# Reading an antibody interface on a RelE/ParE toxin

The target, a type II toxin-antitoxin system RelE/ParE family toxin from Myxococcota: MKRTLRVLPDAEAELQSAAMWYEEKRRGLGIEFVAVVDRAFQSVLENPEACPVWRPDRPYRKRLLKRFPYVVFFSVDAATVEIVAVAHAKRRPGYWLDRRR

The starting antibody Fv: VH: EVQLVESGPALVKPTQTLTLTCSFSGFSLNTIFTYVSWIRQPPGKALEWLALINLRPGSNYITYSSSLKTRLTISKDTSKSQVVLTMTNMDPVDTATYYCARRQLKLGEYIFALDLWGRGTLVTVSS VL: QPVLTQPPSASGTPGQRVTISCSGSSSNFGRLYVSWYQQVPGTAPKLLIYGDSKRPSGVPDRFSGSKSATSASLAISGLQSEDEADYYCAATENIFSGRMVFGGGTKLTVL

The predicted pose of the binder on its target:
């Protein structure tokens, strides 16, 4: 069954802000970051249950990014993978929990 | 089918407000960033970029031309698949073909340019 | 506000290689991403080159782009009569939502 990818506005803003920050460090690095995020999103879509559960009592899973200190947090149901955060690894765990509704 | 279609008045009188609509369809939900820009072209003259807005619901990322920003407003209604441009205080020098165009990042292609254009709509500003 | 300067015209004969330049006035030009558009008279522009040198699907490989700190170039090899058109460079400072500027355009004539 093929799922739809949804990216919450706050997660999109985090992705854009991080990519812009990397682009300021070196021309093209923001594009590389976006490429890594894009591959992670497709990997999550293909096999969301291969990703570790974030916490046992919460319906969220995580995917670490390659090369960059960021983690993708998402929820999944039969129809949808929903990206709730693109989070720097050092941010407070769960800061994004209030984004849904 | 992915497409963009501009609509609006063919004739506007000086000082009136122009309202243009870009109707879009067929956009993939698997892209990370999708934007619509407005561009105009006076007859026989160069392209001029006007404004950009993102298409994702619930947030607005808007950028305007520096020289025209006081006259422009861009908005969207994603439930109607529309982007709207309003330009105030029209003058005969604003006579141009107005285009809407898509800017998007696409899986595997990384296109950050205007990869899909509408056919354009001519707006004449005359008494 | 950056200015992109293109020659107003260029020409070539069928089969030859033609280049069209695009010079940036801003000291920041090297950081910008350049795209190129072809406009056949009476039609909407069509994307030829993005990200300085990449071709979207469907654009022939005889179109190529390059970029330095101060200028960009569009090259057309194997020139054909249907390449007669206006060509525009454009640049954007922000890869997402930043401002875009077009060059003045170059009218290419195929002799």
């Amino acid at each position: 069954m093929k799922r739809t990818l949804r990216v919450l506005p706050d997660a999109e803003a985090e992705l854009q802000s991080a990519a812009m920050w990397y682009e300021e460090k070196r021309r093209g690095l923001g594009i590389e970051f976006v490429a890594v995020v894009d591959r992670a999103f497709q990997s999550v879509l293909e096999n969301p249950e291969a990703c570790p559960v974030w916490r046992p009592d919460r319906p969220y899973r995580k995917r670490l990014l390659k090369r960059f200190p960021y983690v993708v947090f998402f929820s999944v149901d039969a129809a949808t993978v929903e990206i709730v955060a693109v989070a720097h690894a050092k941010r407070r765990p769960g800061y994004w929990l209030d984004r849904r509704r | 089918e992915v497409q963009l279609v501009e609509s609006g008045p063919a004739l506007v009188k000086p000082t009136q407000t122009l309202t243009l609509t870009c109707s879009f369809s067929g956009f993939s939900l698997n892209t990370i960033f999708t934007y619509v820009s407005w561009i105009r072209q006076p007859p026989g003259k160069a392209l001029e970029w006007l404004a950009l807005i993102n298409l994702r619901p619930g947030s607005n990322y808007i950028t305007y031309s520096s020289s025209l920003k006081t006259r422009l407003t861009i908005s969207k209604d994603t439930s109607k698949s529309q982007v709207v441009l309003t330009m105030t205080n029209m003058d005969p020098v604003d006579t141009a073909t107005y285009y809407c165009a898509r800017r998007q990042l696409k899986l595997g292609e990384y296109i950050f340019a205007l990869d899909l254009w509408g056919r354009g709509t001519l707006v004449t500003v005359s008494s | 506000q950056p200015v992109l300067t293109q020659p107003p015209s260029a020409s070539g004969t069928p089969g030859q290689r033609v280049t069209i330049s695009c010079s940036g006035s801003s000291s920041n030009f090297g950081r910008l991403y350049v795209s190129w558009y072809q406009q056949v008279p009476g039609t909407a522009p069509k994307l030829l080159i993005y990200g300085d040198s990449k071709r979207p699907s469907g654009v022939p490989d005889r179109f190529s782009g390059s970029k330095s700190a101060t200028s960009a170039s569009l090259a057309i090899s194997g020139l054909q009569s249907e390449d007669e058109a206006d060509y525009y460079c454009a640049a954007t400072e922000n890869i997402f939502s930043g401002r875009m500027v077009f060059g003045g355009g170059t009218k290419l004539t195929v002799l």

The site is mostly helical. It runs from the target's strand residue V7 along a helix (P9 to E24), through a loop containing R27, and onto a second helix (G30 to Q42). Binder residues carry a VH or VL label, target residues carry none, and numbering is sequential along each chain.

All structures and outcomes here come from computational prediction of the interface, not from measurement. Each variant is compared with the parent, the best design so far.

## VH L105I, VH L107F and VL D52R

Q: In CDR-H3, VH L105 rests on V34, and VH L107 on D38 and Q42. VL D52 forms a salt bridge with R27. What happens when all three change?

A: The variant ranks far lower, with no reliable pose. Putting arginine opposite R27 plausibly turns attraction into repulsion, though the three effects cannot be separated.

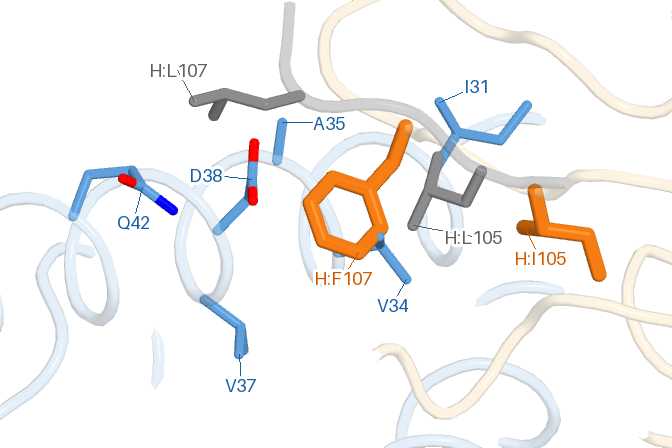
VH L105I and L107F laid onto the parent's pose near V34, D38 and Q42, with old side chains gray, new ones orange and target residues blue. The close-ups each come from a single predicted structure, whose polar contacts are dashed; the discussion ignores those that don't recur across predictions.

## VL Y33R

Q: VL Y33, in CDR-L1, lies against E23, R27 and I31, hydrogen bonding to E23 and the G28 backbone. How does arginine compare?

A: Predicted affinity is lower. Arginine gains a salt bridge with E23 but loses the I31 and G28 contacts. It also brings positive charge close to R27, a likely cause of the drop.

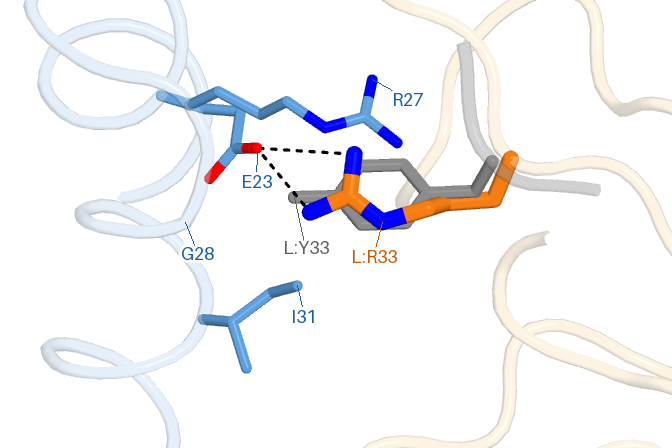
VL Y33R among E23, R27, G28 and I31.

## VL R31S

Q: VL R31 hydrogen bonds to R27 through its backbone. What does serine do here?

A: The ranking barely moves. Serine only grazes R27, suggesting that this one contact is dispensable.

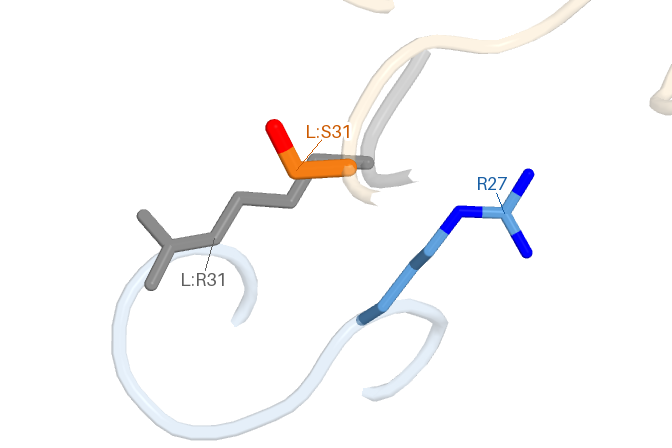
VL R31S beside R27.

## VL L32D and VL N94W

Q: VL L32 also offers its backbone to R27, while VL N94, in CDR-L3, touches M20. What about an acid and a large aromatic?

A: Predicted affinity is about the same. Aspartate keeps the backbone bond, which needs no particular side chain. Tryptophan spreads over A19, M20 and E23, but the wider contact brings the pair no net gain.

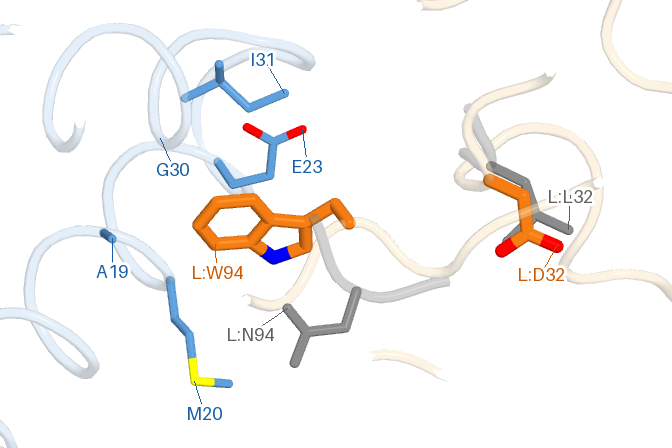
VL N94W and L32D near A19, M20 and E23, with the parent laid onto the new pose.

## VL I95N

Q: VL I95 sits against the target's G30 and I31. How does a polar replacement fare?

A: It ranks level with the parent. Asparagine moves to E23, and a few contacts elsewhere are lost. VL F96 picks up I31, which may compensate.

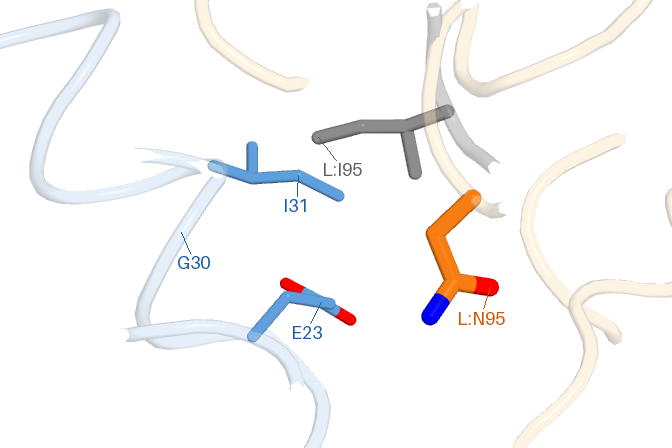
VL I95N with the target's E23, G30 and I31.

## VH L105P and VL Y33L

Q: VH L105 touches V34, and VL Y33 contacts E23, R27, G28 and I31. What follows from proline and leucine?

A: This pair is expected to reduce affinity sharply, and no dependable pose emerges. Proline may distort CDR-H3, and leucine cannot make tyrosine's hydrogen bonds, but neither is tested alone.

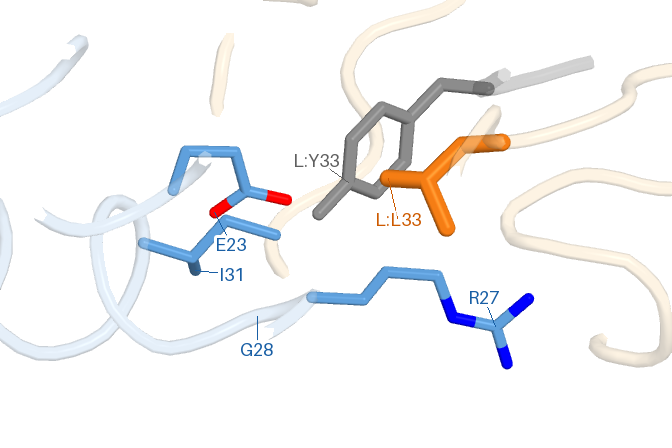
VL Y33L near E23, R27, G28 and I31.

## VH I32L

Q: VH I32, in CDR-H1, packs against F41. Does moving the side chain's branch point matter?

A: The variant ranks higher and becomes the parent. Leucine lies against V7 and E12 instead, while VH L105 leaves V34. Its shape probably fits better where the target's strand meets the first helix.

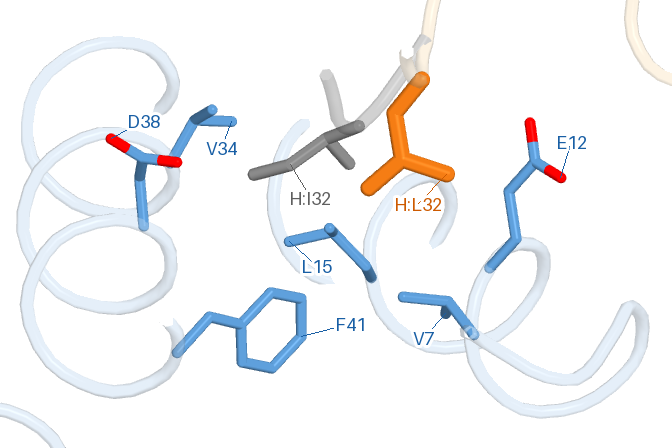
VH I32L with V7, E12 and F41.

## VH I111L

Q: VH I111, in CDR-H3, has no stable contact with the target. What does the same swap do here?

A: Predicted affinity is essentially unchanged. Leucine makes no lasting contact either, so the target probably has little way to distinguish them.

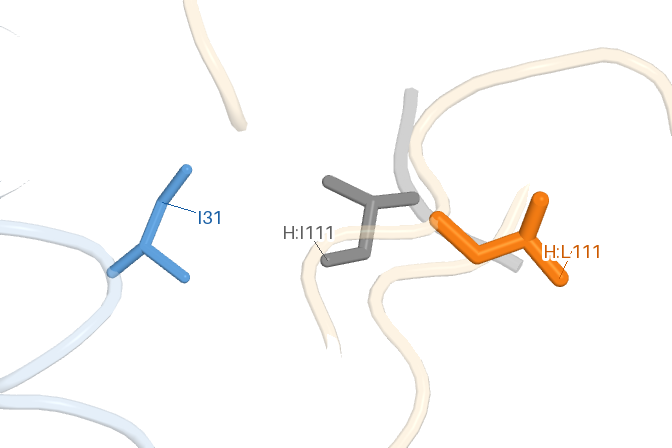
VH I111L and the target's I31.

## VH G108E and VL I95P

Q: VH G108 makes no consistent target contact, and VL I95 now touches only I31. How do glutamate and proline fare?

A: Together they are expected to enhance affinity, and both are carried forward. Glutamate finds no steady partner, while proline rests on E23. Hydrogen bonds appear from the VH F33 backbone to E12, from VH Y35 to Q16, and from VL N94 to the M20 backbone.

Asparagine at VL 95 also reached E23, without benefit, so that contact alone seems insufficient. Either replacement might be settling its loop into a more suitable shape.

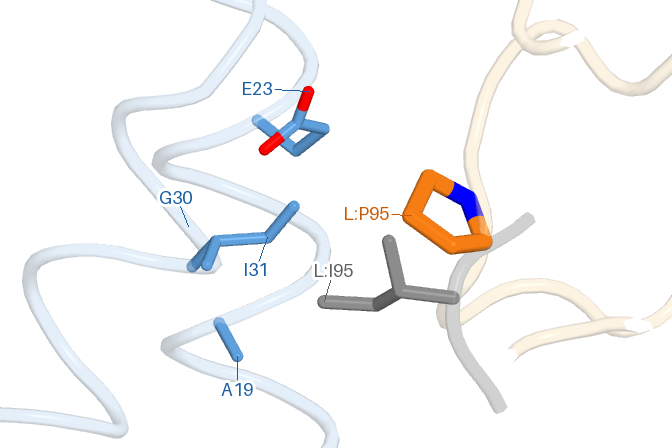
VL I95P near A19, E23 and I31.

## VH P57I and VH Y61F

Q: In CDR-H2, VH P57 brushes P9 and VH Y61 lies against Q16. What comes of isoleucine and phenylalanine?

A: There is little difference in rank. Isoleucine remains peripheral, while phenylalanine keeps Q16 and adds M20. The tyrosine hydroxyl seems to matter little.

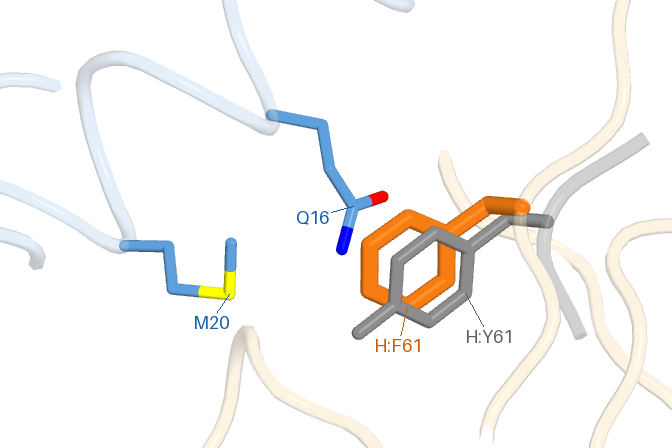
VH Y61F beside Q16 and M20.

## VH N30D, VH L55I and VH L107R

Q: VH N30 and VH L55 have no regular target partners, while VH L107 packs against V34 and D38. What is the effect of replacing all three?

A: Predicted affinity is higher, and all three pass into the parent. Arginine forms a salt bridge with D38, and the other two still lack steady contacts. Elsewhere, VH N54 gains a hydrogen bond to E12, and VH Y110 trades I31 for V34. Pairing the acidic D38 with a positive charge is an appealing explanation, but no variant isolates it.

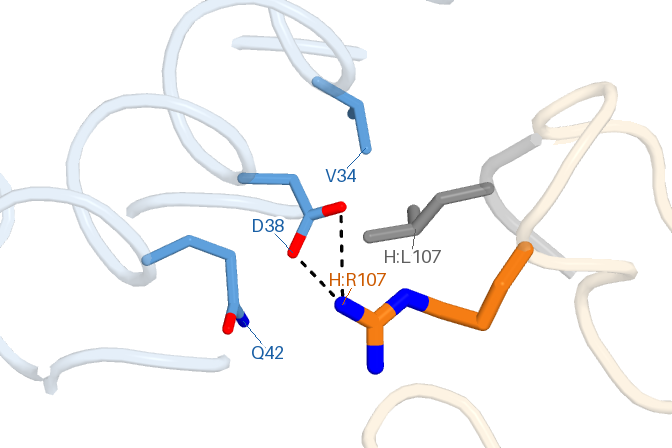
VH L107R with V34, D38 and Q42.

## VH F33Y, VH G58N and VL Y33G

Q: VH F33 covers E12, L15 and Q16, with a backbone bond to E12. VH G58 skims P9, and VL Y33 holds its contacts around R27. How does this trio fare?

A: It ranks much lower. The new VH tyrosine lies on L15 and V34, losing E12 and Q16, while asparagine hardly reaches P9. Glycine leaves almost no contact at VL 33. Disturbing two parts of the site at once may explain the fall.

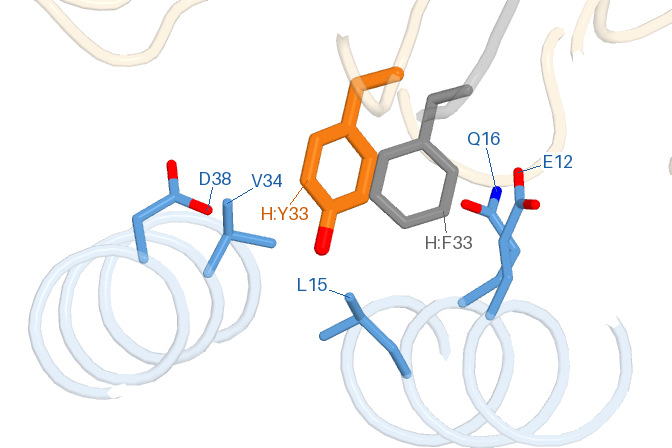
VH F33Y among E12, L15, Q16 and V34.

## VH S59P, VL G30R and VL N94P

Q: VH S59 lightly touches P9 and E12, and the VL G30 backbone bonds to R27. VL N94 packs on M20 and E23, hydrogen bonding to E24 and the M20 backbone. What do two prolines and an arginine do?

A: Predicted affinity is far lower. VH P59 meets P9 and VL R30 keeps the backbone bond, but VL P94 retains only E23. VH F33 also loses E12, and VH Y35 its bond to Q16. The lost hydrogen bonds along the first helix are a likely cost, though no single replacement can be blamed.

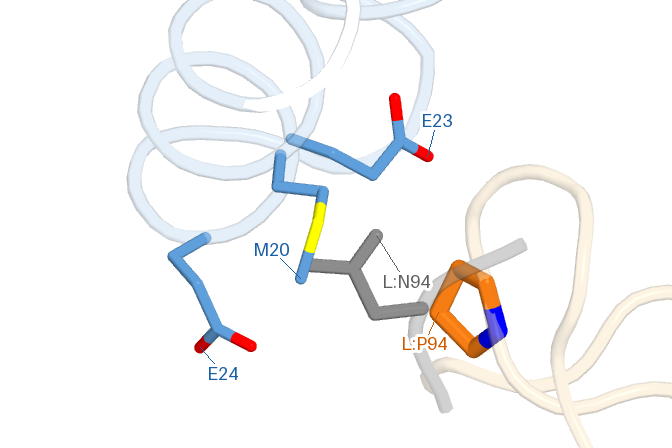
VL N94P near M20, E23 and E24.

## VH R107K

Q: VH R107 forms a salt bridge with D38. How does lysine compare?

A: The two rank about equally. Lysine keeps the bridge, suggesting that charge matters more than the shape of the group carrying it.

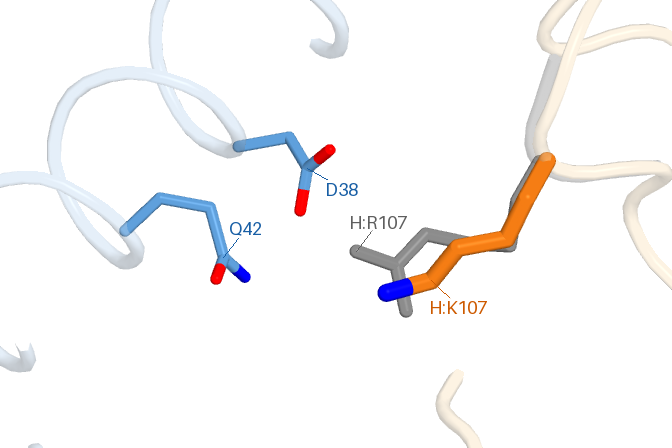
VH R107K with D38 and Q42.

## VL Y33E

Q: VL Y33 still contacts E23, R27, G28 and I31. What happens with glutamate?

A: Predicted affinity holds roughly steady, although glutamate scarcely touches R27 and VL R31 loses its backbone bond there. The contacts do not explain this tolerance. Since arginine ranked lower in an earlier parent, charge near R27 may matter more than the ring.

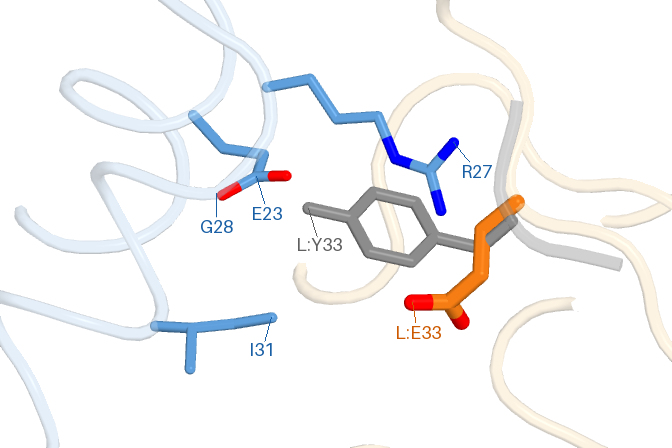
VL Y33E among E23, R27, G28 and I31.

## The resulting design

The best design overall: VH: EVQLVESGPALVKPTQTLTLTCSFSGFSLDTLFTYVSWIRQPPGKALEWLALINIRPGSNYITYSSSLKTRLTISKDTSKSQVVLTMTNMDPVDTATYYCARRQLKREEYIFALDLWGRGTLVTVSS VL: QPVLTQPPSASGTPGQRVTISCSGSSSNFGRLYVSWYQQVPGTAPKLLIYGDSKRPSGVPDRFSGSKSATSASLAISGLQSEDEADYYCAATENPFSGRMVFGGGTKLTVL

It carries VH N30D, I32L, L55I, L107R and G108E, plus VL I95P. It ranks far higher than the start, with a confidently predicted interface.

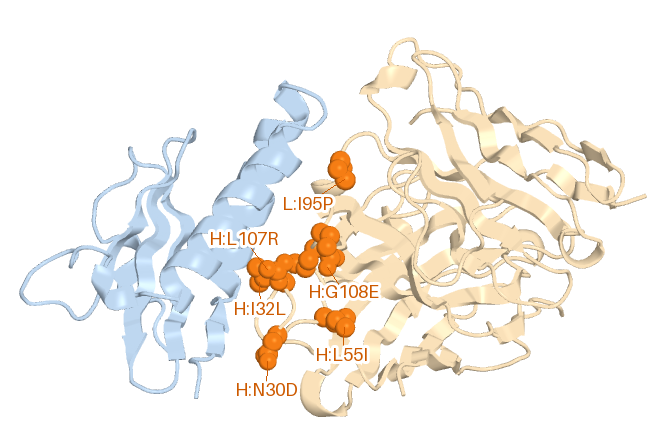
The final complex, with the target pale blue, the binder pale orange and side chains that differ from the start as orange spheres.

## What this target wants

Along the first helix, the predictions favor leucine at VH 32, against V7 and E12, with VH F33 covering L15 and Q16. Polar partners surround them: VH N54 and VH R56 for E12, and VH Y35 for Q16. Further along, VL N94 bonds to M20 and E24, beside VL P95 on E23.

At the second helix, they favor arginine or lysine at VH 107, opposite D38. Aromatic side chains cover the nonpolar surface, with VH Y110 on V34 and A35, and VL F96 bridging both helices.

Around R27, the favored arrangement combines backbone bonds from VL 30 to 32 with an acid at VL 52 and tyrosine at VL 33, where glutamate is also tolerated.

The predictions argue against adding positive charge beside R27. They also suggest caution in replacing VH F33 or VH L105, trimming VL 33 to leucine or glycine, or putting proline at VL 94, although those warnings come only from combined replacements.